Side-chain choices in a minibinder against a DUF1844 protein

The starting design is a 93-residue helical minibinder that rests its third and fourth helices against a DUF1844 domain-containing protein from unclassified Candidatus Rokubacteria. All structures and binding outcomes here are computer predictions, not measurements.

Target sequence: MFLLLANSALYHLGEGADAGGEPAPVDLAQAQFSIDLVRLLREKTEGHRSPDESRLLEGILYDLEMRFVRAARSR

Starting binder sequence: SEKRLAKYFGKMGAEELKEVASSAVKEAEKQLAGLDPNSDDGIFLDALIELFKKYAKKVNKKIEAAEDEEEKEKGLEAFAKLLARFVALAPLV

A model of the two together, with the target as the first chain:
Amino acid sequence: MFLLLANSALYHLGEGADAGGEPAPVDLAQAQFSIDLVRLLREKTEGHRSPDESRLLEGILYDLEMRFVRAARSR
Amino acid sequence: SEKRLAKYFGKMGAEELKEVASSAVKEAEKQLAGLDPNSDDGIFLDALIELFKKYAKKVNKKIEAAEDEEEKEKGLEAFAKLLARFVALAPLV
Repeated sequence: MFLLLANSALYHLGEGADAGGEPAPVDLAQAQFSIDLVRLLREKTEGHRSPDESRLLEGILYDLEMRFVRAARSR
Repeated sequence: SEKRLAKYFGKMGAEELKEVASSAVKEAEKQLAGLDPNSDDGIFLDALIELFKKYAKKVNKKIEAAEDEEEKEKGLEAFAKLLARFVALAPLV
């Protein structure tokens, strides 16, 4: 669940590859949507995550937000 | 694919986009009703529908408040891209 969304966000930040192995174009609006979806899932799964899952989720979200800022400054 | 869907929806006017979005949400909500609300798929789809509705509402308000054709066209393009993402993600787990 979270990893699929993280990969989607990374794809739109230019970190993924298309089926042919070519780098995906950056789309900040789509990356923002995916990041917001992870944030919403964090809220909806509150109290239903192990401590390990929560640490992973917070680390993923932090990394995505930092990469978003970096990508936005490069555009 | 999401990219092709965005091109297809980008050819639509505001009324057509609203009708397609309404139909897509209806189908997604029907799928959600058939899922265990505590499953990963149920939680994902519920969150996806909620977020889409919030973003679509904001984009539609911008379209309605647009003062010129350039602002309106940008809003319609944003709506088309948002709808394409929703349609691409909704049938996934």

The binder's Leu48, Leu51, Tyr55, Leu82 and Arg85 gather around the target's Phe33, while the binder's Asp46 and Glu50 form salt bridges with the target's Lys44. Every mutation is in the binder. Each variant is built from and compared with the reference, the best design so far.

What happens when Phe44 to Trp is combined with Leu82 to Gln? The variant scores below the reference. Phe44, on helix 3, lies against the target's Met1 and Leu5, and Leu82, on helix 4, meets the target's Phe33. The variant cannot be placed reliably. The larger ring may crowd its site, or polar glutamine may suit an aromatic neighbor poorly, but the effects cannot be separated.

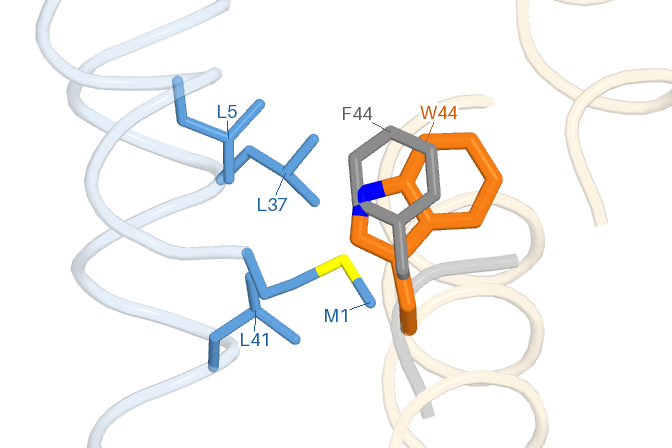
Phe44 to Trp is shown with the old side chain in gray, the new in orange, and target Met1, Leu5, Leu37 and Leu41 in blue. Only one of the repeated predictions is pictured each time, with dashes for its possible hydrogen bonds; some don't hold up in repeat predictions, and the text doesn't count them.

How do Leu51 to Val and Leu89 to Phe fare together? They are predicted to be harmless, and the reference stays. Val51 keeps leucine's contacts with the target's Phe33, Asp36 and Leu37 and adds its Leu40. Position 89 goes from grazing the target's Phe33 to grazing its Ser8. The binder's Lys54 gains a salt bridge with the target's Asp36, yet the added contacts bring no net benefit.

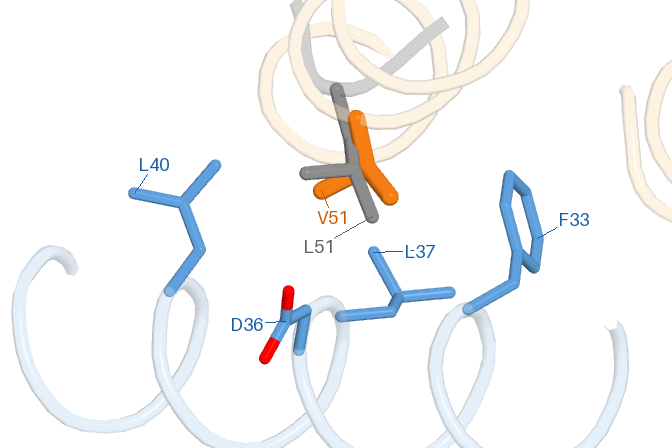
Leu51 to Val is shown beside target Phe33, Asp36, Leu37 and Leu40.

What does Ala47 to Phe do? It is predicted to weaken binding. This helix 3 alanine nestles against the target's Leu40, Leu41 and Lys44, and with phenylalanine no dependable bound arrangement emerges. The helices probably approach too closely here to admit a ring.

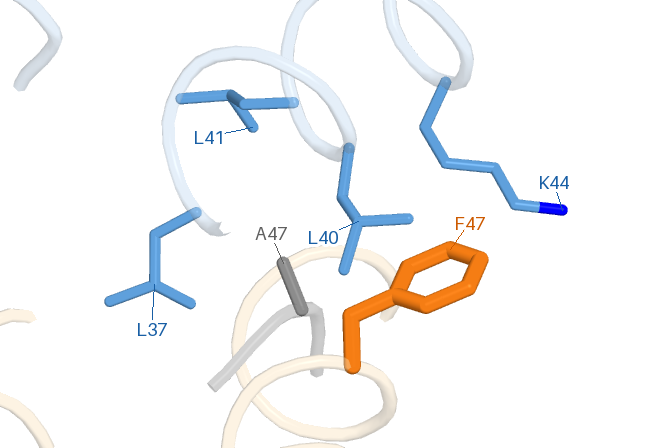
Ala47 to Phe appears with target Leu37, Leu40, Leu41 and Lys44.

How does Leu48 to Val compare? It scores about level with the reference and is not kept. The shorter side chain trades the target's Phe33 for its Leu37, while the binder's Phe44 picks up the target's Leu41. One hydrophobic contact seems to substitute for another.

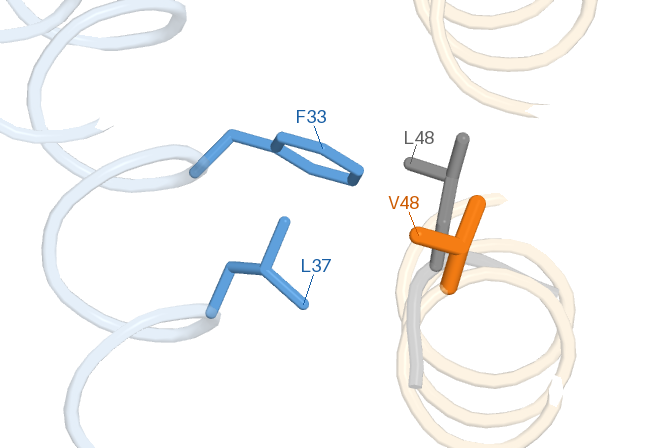
Leu48 to Val is shown near target Phe33 and Leu37.

What follows from Phe44 to His? The variant comes out behind in the prediction, and its position on the target is uncertain. Histidine keeps a flat ring but is smaller and more polar, so it is probably a poorer partner for the target's nonpolar Met1 and Leu5, which phenylalanine covers.

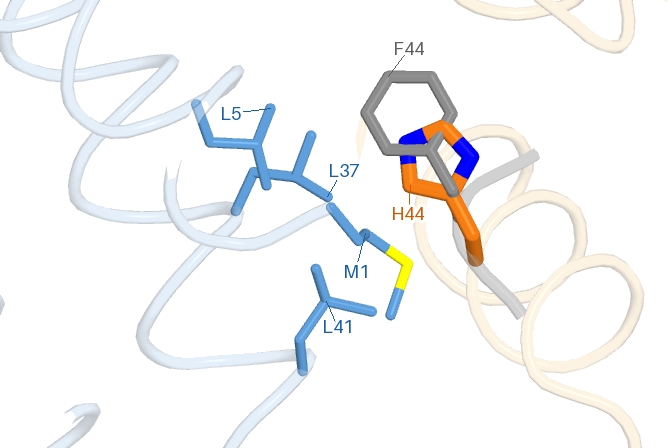
Phe44 to His appears with target Met1, Leu5, Leu37 and Leu41.

What about Phe44 to Val with Leu51 to Phe? The pair is predicted to be harmful and yields no trustworthy complex. Valine may fall short of the target's Met1 and Leu5, or a rigid ring may fit badly where Leu51 meets the target's Phe33, Asp36 and Leu37. Either or both could be responsible.

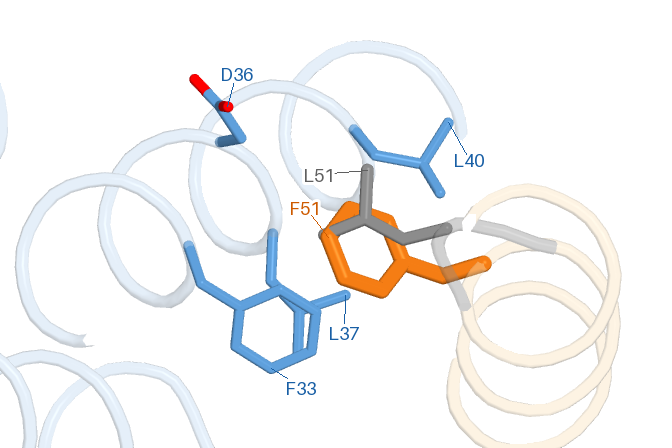
Leu51 to Phe is shown beside target Phe33, Asp36, Leu37 and Leu40.

Where does Leu51 to Tyr with Leu89 to Tyr rank? It scores below the reference. Leu51 sits snugly against the target's helix, whereas Leu89 only brushes the target's Phe33. Crowding at position 51 is plausible, but with paired mutations and no reliable placement, the cause stays open.

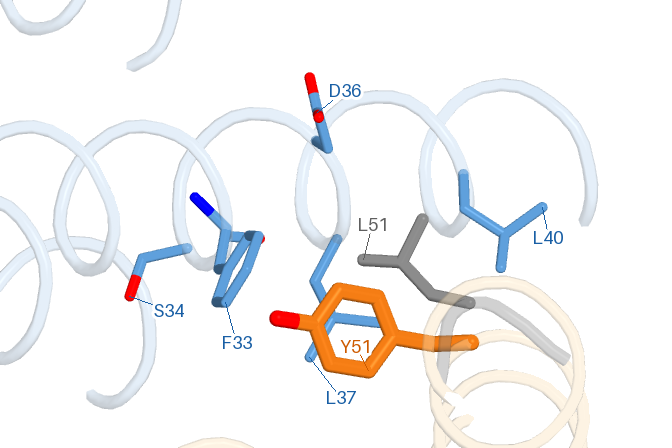
Leu51 to Tyr appears with target Phe33, Ser34, Asp36, Leu37 and Leu40.

What is the effect of Arg85 to Gln? The variant scores far above the reference and takes its place. On helix 4, arginine hydrogen-bonds to the target's His12 and Ser34 and lies against its Gln30 and Phe33. Glutamine keeps all but the His12 bond and adds a hydrogen bond to the target's Gln30 backbone. The binder's Glu2 now bonds to the target's His12, and the binder's Lys3 forms a salt bridge with the target's Asp18, although the binder's Ile43 leaves the target's Thr45. A shorter, neutral amide may fit better and let helix 1 engage.

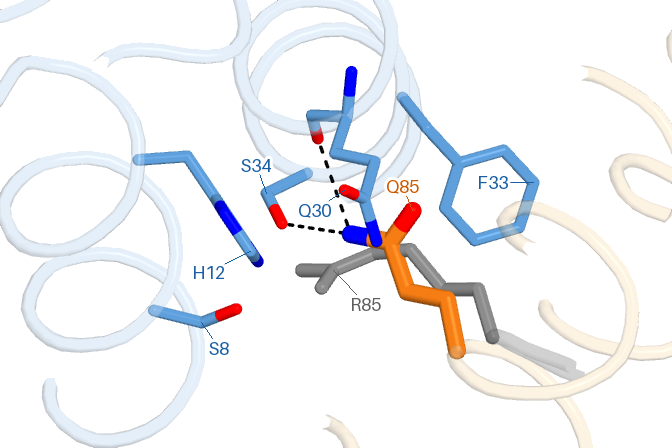
Arg85 to Gln is shown with target Ser8, His12, Gln30, Phe33 and Ser34.

With Gln85 in place, what does Leu92 to Ala do? It is predicted to be harmless but is not carried forward. Leucine, on helix 4, leans on the target's Leu4, which alanine hardly reaches. That contact appears to contribute little.

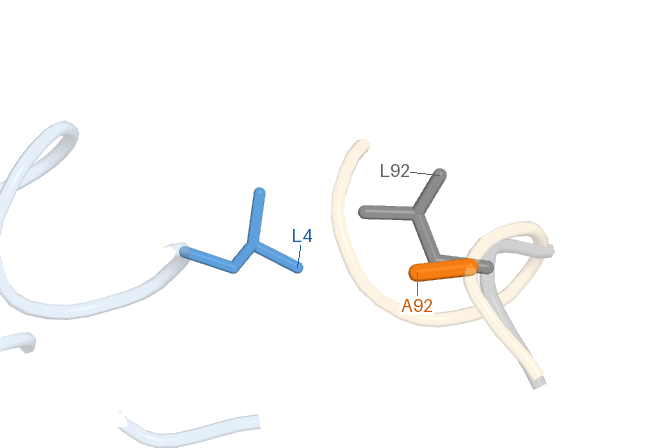
Leu92 to Ala appears beside target Leu4.

How does Ala47 to Lys with Phe52 to Pro fare? It comes out far behind in the prediction, with no credible bound structure. Lysine brings length and charge to the tight spot by the target's Leu40, Leu41 and positively charged Lys44. Phe52 only skims the target's Phe33, but proline there could disrupt helix 3. Neither mutation is tested alone.

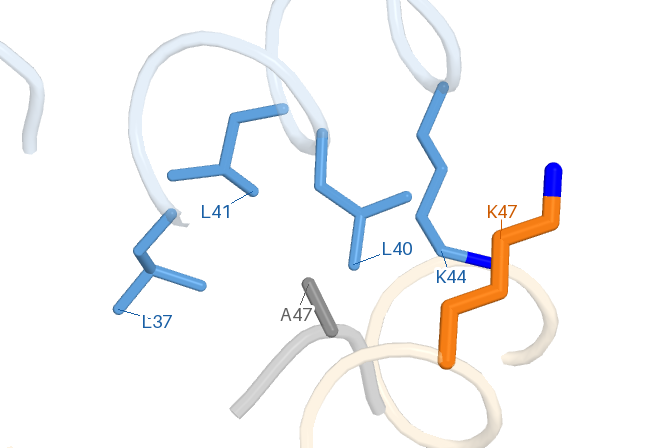
Ala47 to Lys, overlaid on the reference's pose, is shown with target Leu37, Leu40, Leu41 and Lys44.

What comes of Val59 to Tyr with Pro91 to Asn? The pair is predicted to strengthen binding, and both join the reference. Neither original residue touches the target consistently. Tyr59 just grazes the target's Ala29, and Asn91 has no steady contact, so their own contacts do not explain the gain. Elsewhere, the binder's Lys81 gains a backbone hydrogen bond with the target's Gln30, and the binder's Leu89 settles against the target's Phe33, suggesting a small adjustment of helix 4.

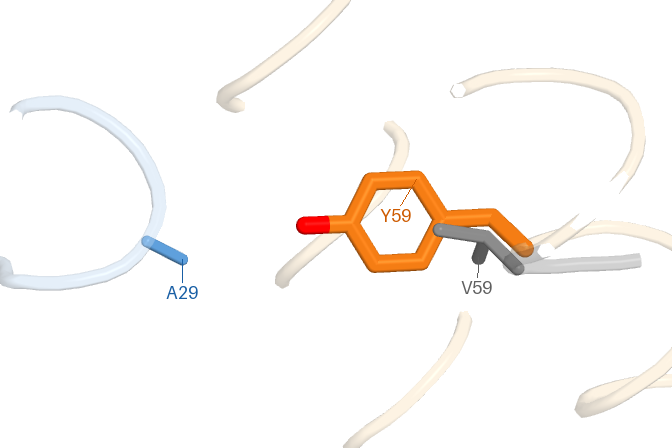
Val59 to Tyr is shown near target Ala29.

What does Asp46 to Asn change? The variant scores about level, leaving the reference in place. The neutral amide gives up the salt bridge from helix 3 to the target's Lys44, retaining only a faint contact. That bridge seems dispensable, perhaps because the binder's Glu50 can pair with the same lysine.

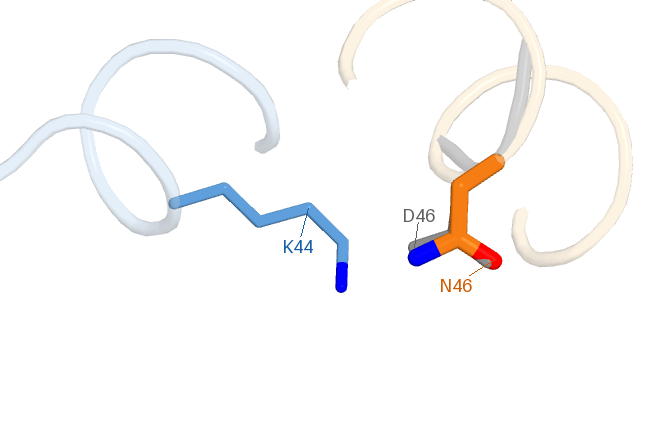
Asp46 to Asn appears beside target Lys44.

How do Phe44 to Trp and Leu48 to Tyr perform together? They are predicted to weaken binding greatly. Trp44 keeps the target's Met1 but loses its Leu5, while Tyr48 meets the target's Phe33 and Leu37, as leucine does in this reference. The binder's Glu2 loses hydrogen bonds to the target's His12 and Gln30, and the binder's Lys81 loses its backbone bond to that glutamine. Extra bulk on helix 3 may shift the whole binder, though neither mutation can be singled out.

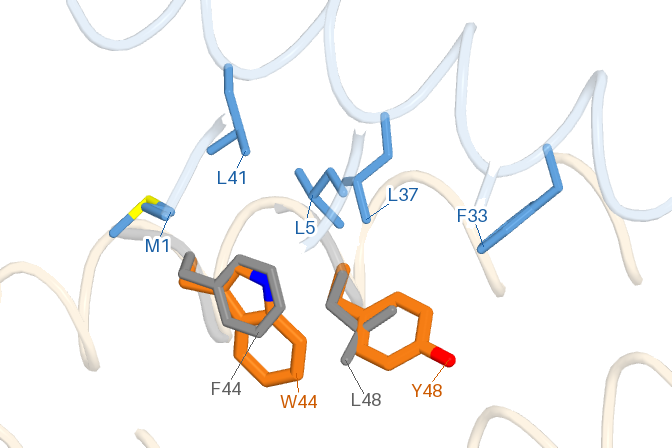
Phe44 to Trp and Leu48 to Tyr are shown with target Met1, Leu5, Phe33, Leu37 and Leu41.

And Asp46 to Glu? It is predicted to be harmless and is not kept. Glutamate retains the charge but hardly touches the target's Lys44, and the binder's Leu89 loses its packing with the target's Phe33. Again, the salt bridge from position 46 looks optional.

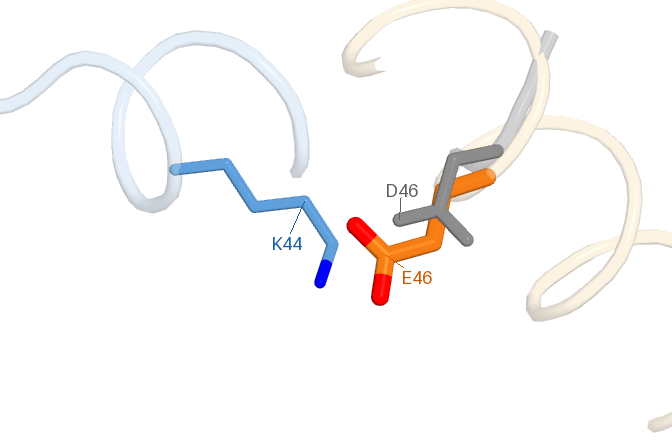
Asp46 to Glu is shown near target Lys44.

What does Leu89 to Tyr do on its own? It is predicted to be helpful, and the variant becomes the reference. Leucine contacts the target's Leu5 and Phe33. Tyrosine keeps both, extends to the target's Ser8 and Leu37, and hydrogen-bonds to its Ser8 and Ser34. The binder's Phe44 also gains the target's Leu41. A hydroxyl-tipped ring seems well matched to this mix of nonpolar residues and serines. The earlier loss with Tyr89 may therefore reflect its partner Tyr51, although the reference has since changed.

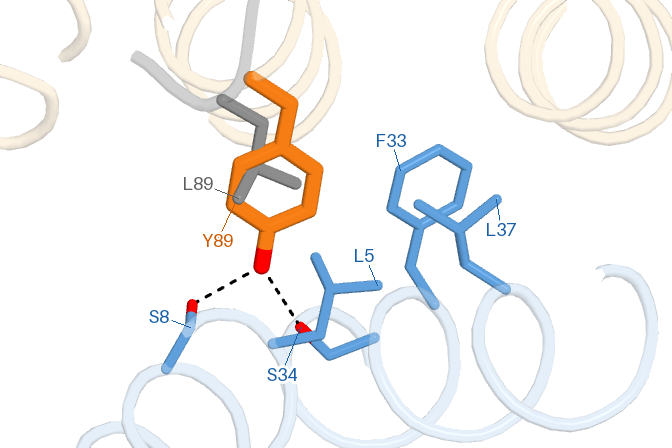
Leu89 to Tyr appears with target Leu5, Ser8, Phe33, Ser34 and Leu37.

How does Lys3 to Ala compare? It scores about the same, so Lys3 stays. Alanine drops the packing and salt bridge between helix 1 and the target's loop residue Asp18, and the binder's Lys81 loses its backbone bond with the target's Gln30. Water may compete too well for these polar groups for the links to matter much.

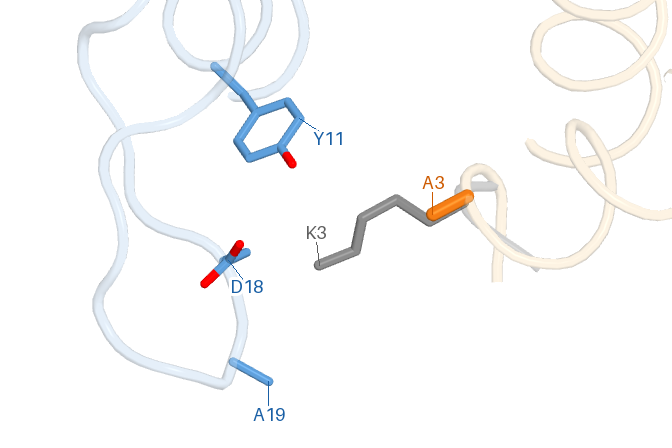
Lys3 to Ala is shown with target Tyr11, Asp18 and Ala19.

What results from Ala65 to Glu with Tyr89 to Leu? The variant comes out behind in the prediction. Position 65 has no steady target contact either way. Leu89 keeps the target's Leu5 and Phe33 but loses its Leu37 and both serines. Since tyrosine alone outscores leucine here, its removal is the likely cause.

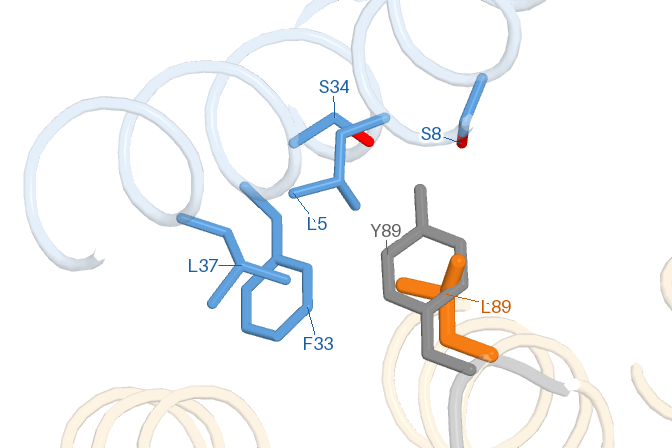
Tyr89 to Leu appears with target Leu5, Ser8, Phe33, Ser34 and Leu37.

The best design overall carries Arg85 to Gln, Val59 to Tyr, Pro91 to Asn and Leu89 to Tyr. It scores far above the start, with a confidently predicted interface.

Final binder sequence: SEKRLAKYFGKMGAEELKEVASSAVKEAEKQLAGLDPNSDDGIFLDALIELFKKYAKKYNKKIEAAEDEEEKEKGLEAFAKLLAQFVAYANLV

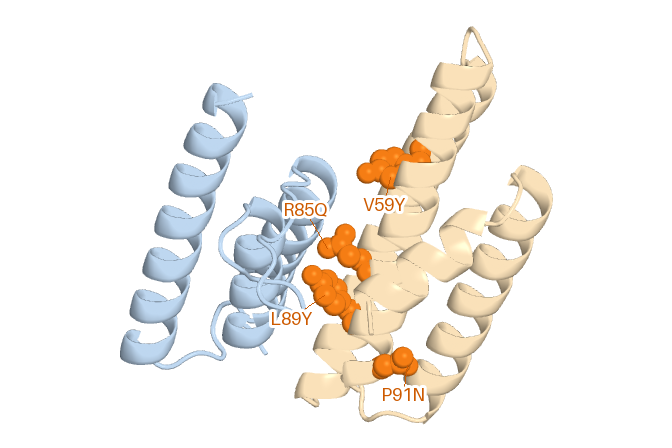
The final complex is shown with the target in pale blue, the binder in pale orange, and side chains that differ from the start as orange spheres.

Against this target, the predictions favor hydrophobic packing around its Phe33 and Leu37, supplied by the binder's Leu48, Leu51, Tyr55 and Leu82, with valine tolerated at 48 or 51. On helix 4 they favor neutral side chains that both pack and hydrogen-bond: Gln85 for the target's Gln30 and Ser34, and Tyr89 for its Ser8 and Ser34. On helix 3 they favor phenylalanine at 44 and a small alanine at 47. Tyr59 and Asn91 are supported only as a pair, while the salt bridges from binder positions 3 and 46 appear optional. The predictions argue against bulk at 47 and histidine at 44 and, on the evidence of paired mutations only, against tryptophan or valine at 44, aromatic rings at 48 or 51, proline at 52 and glutamine at 82.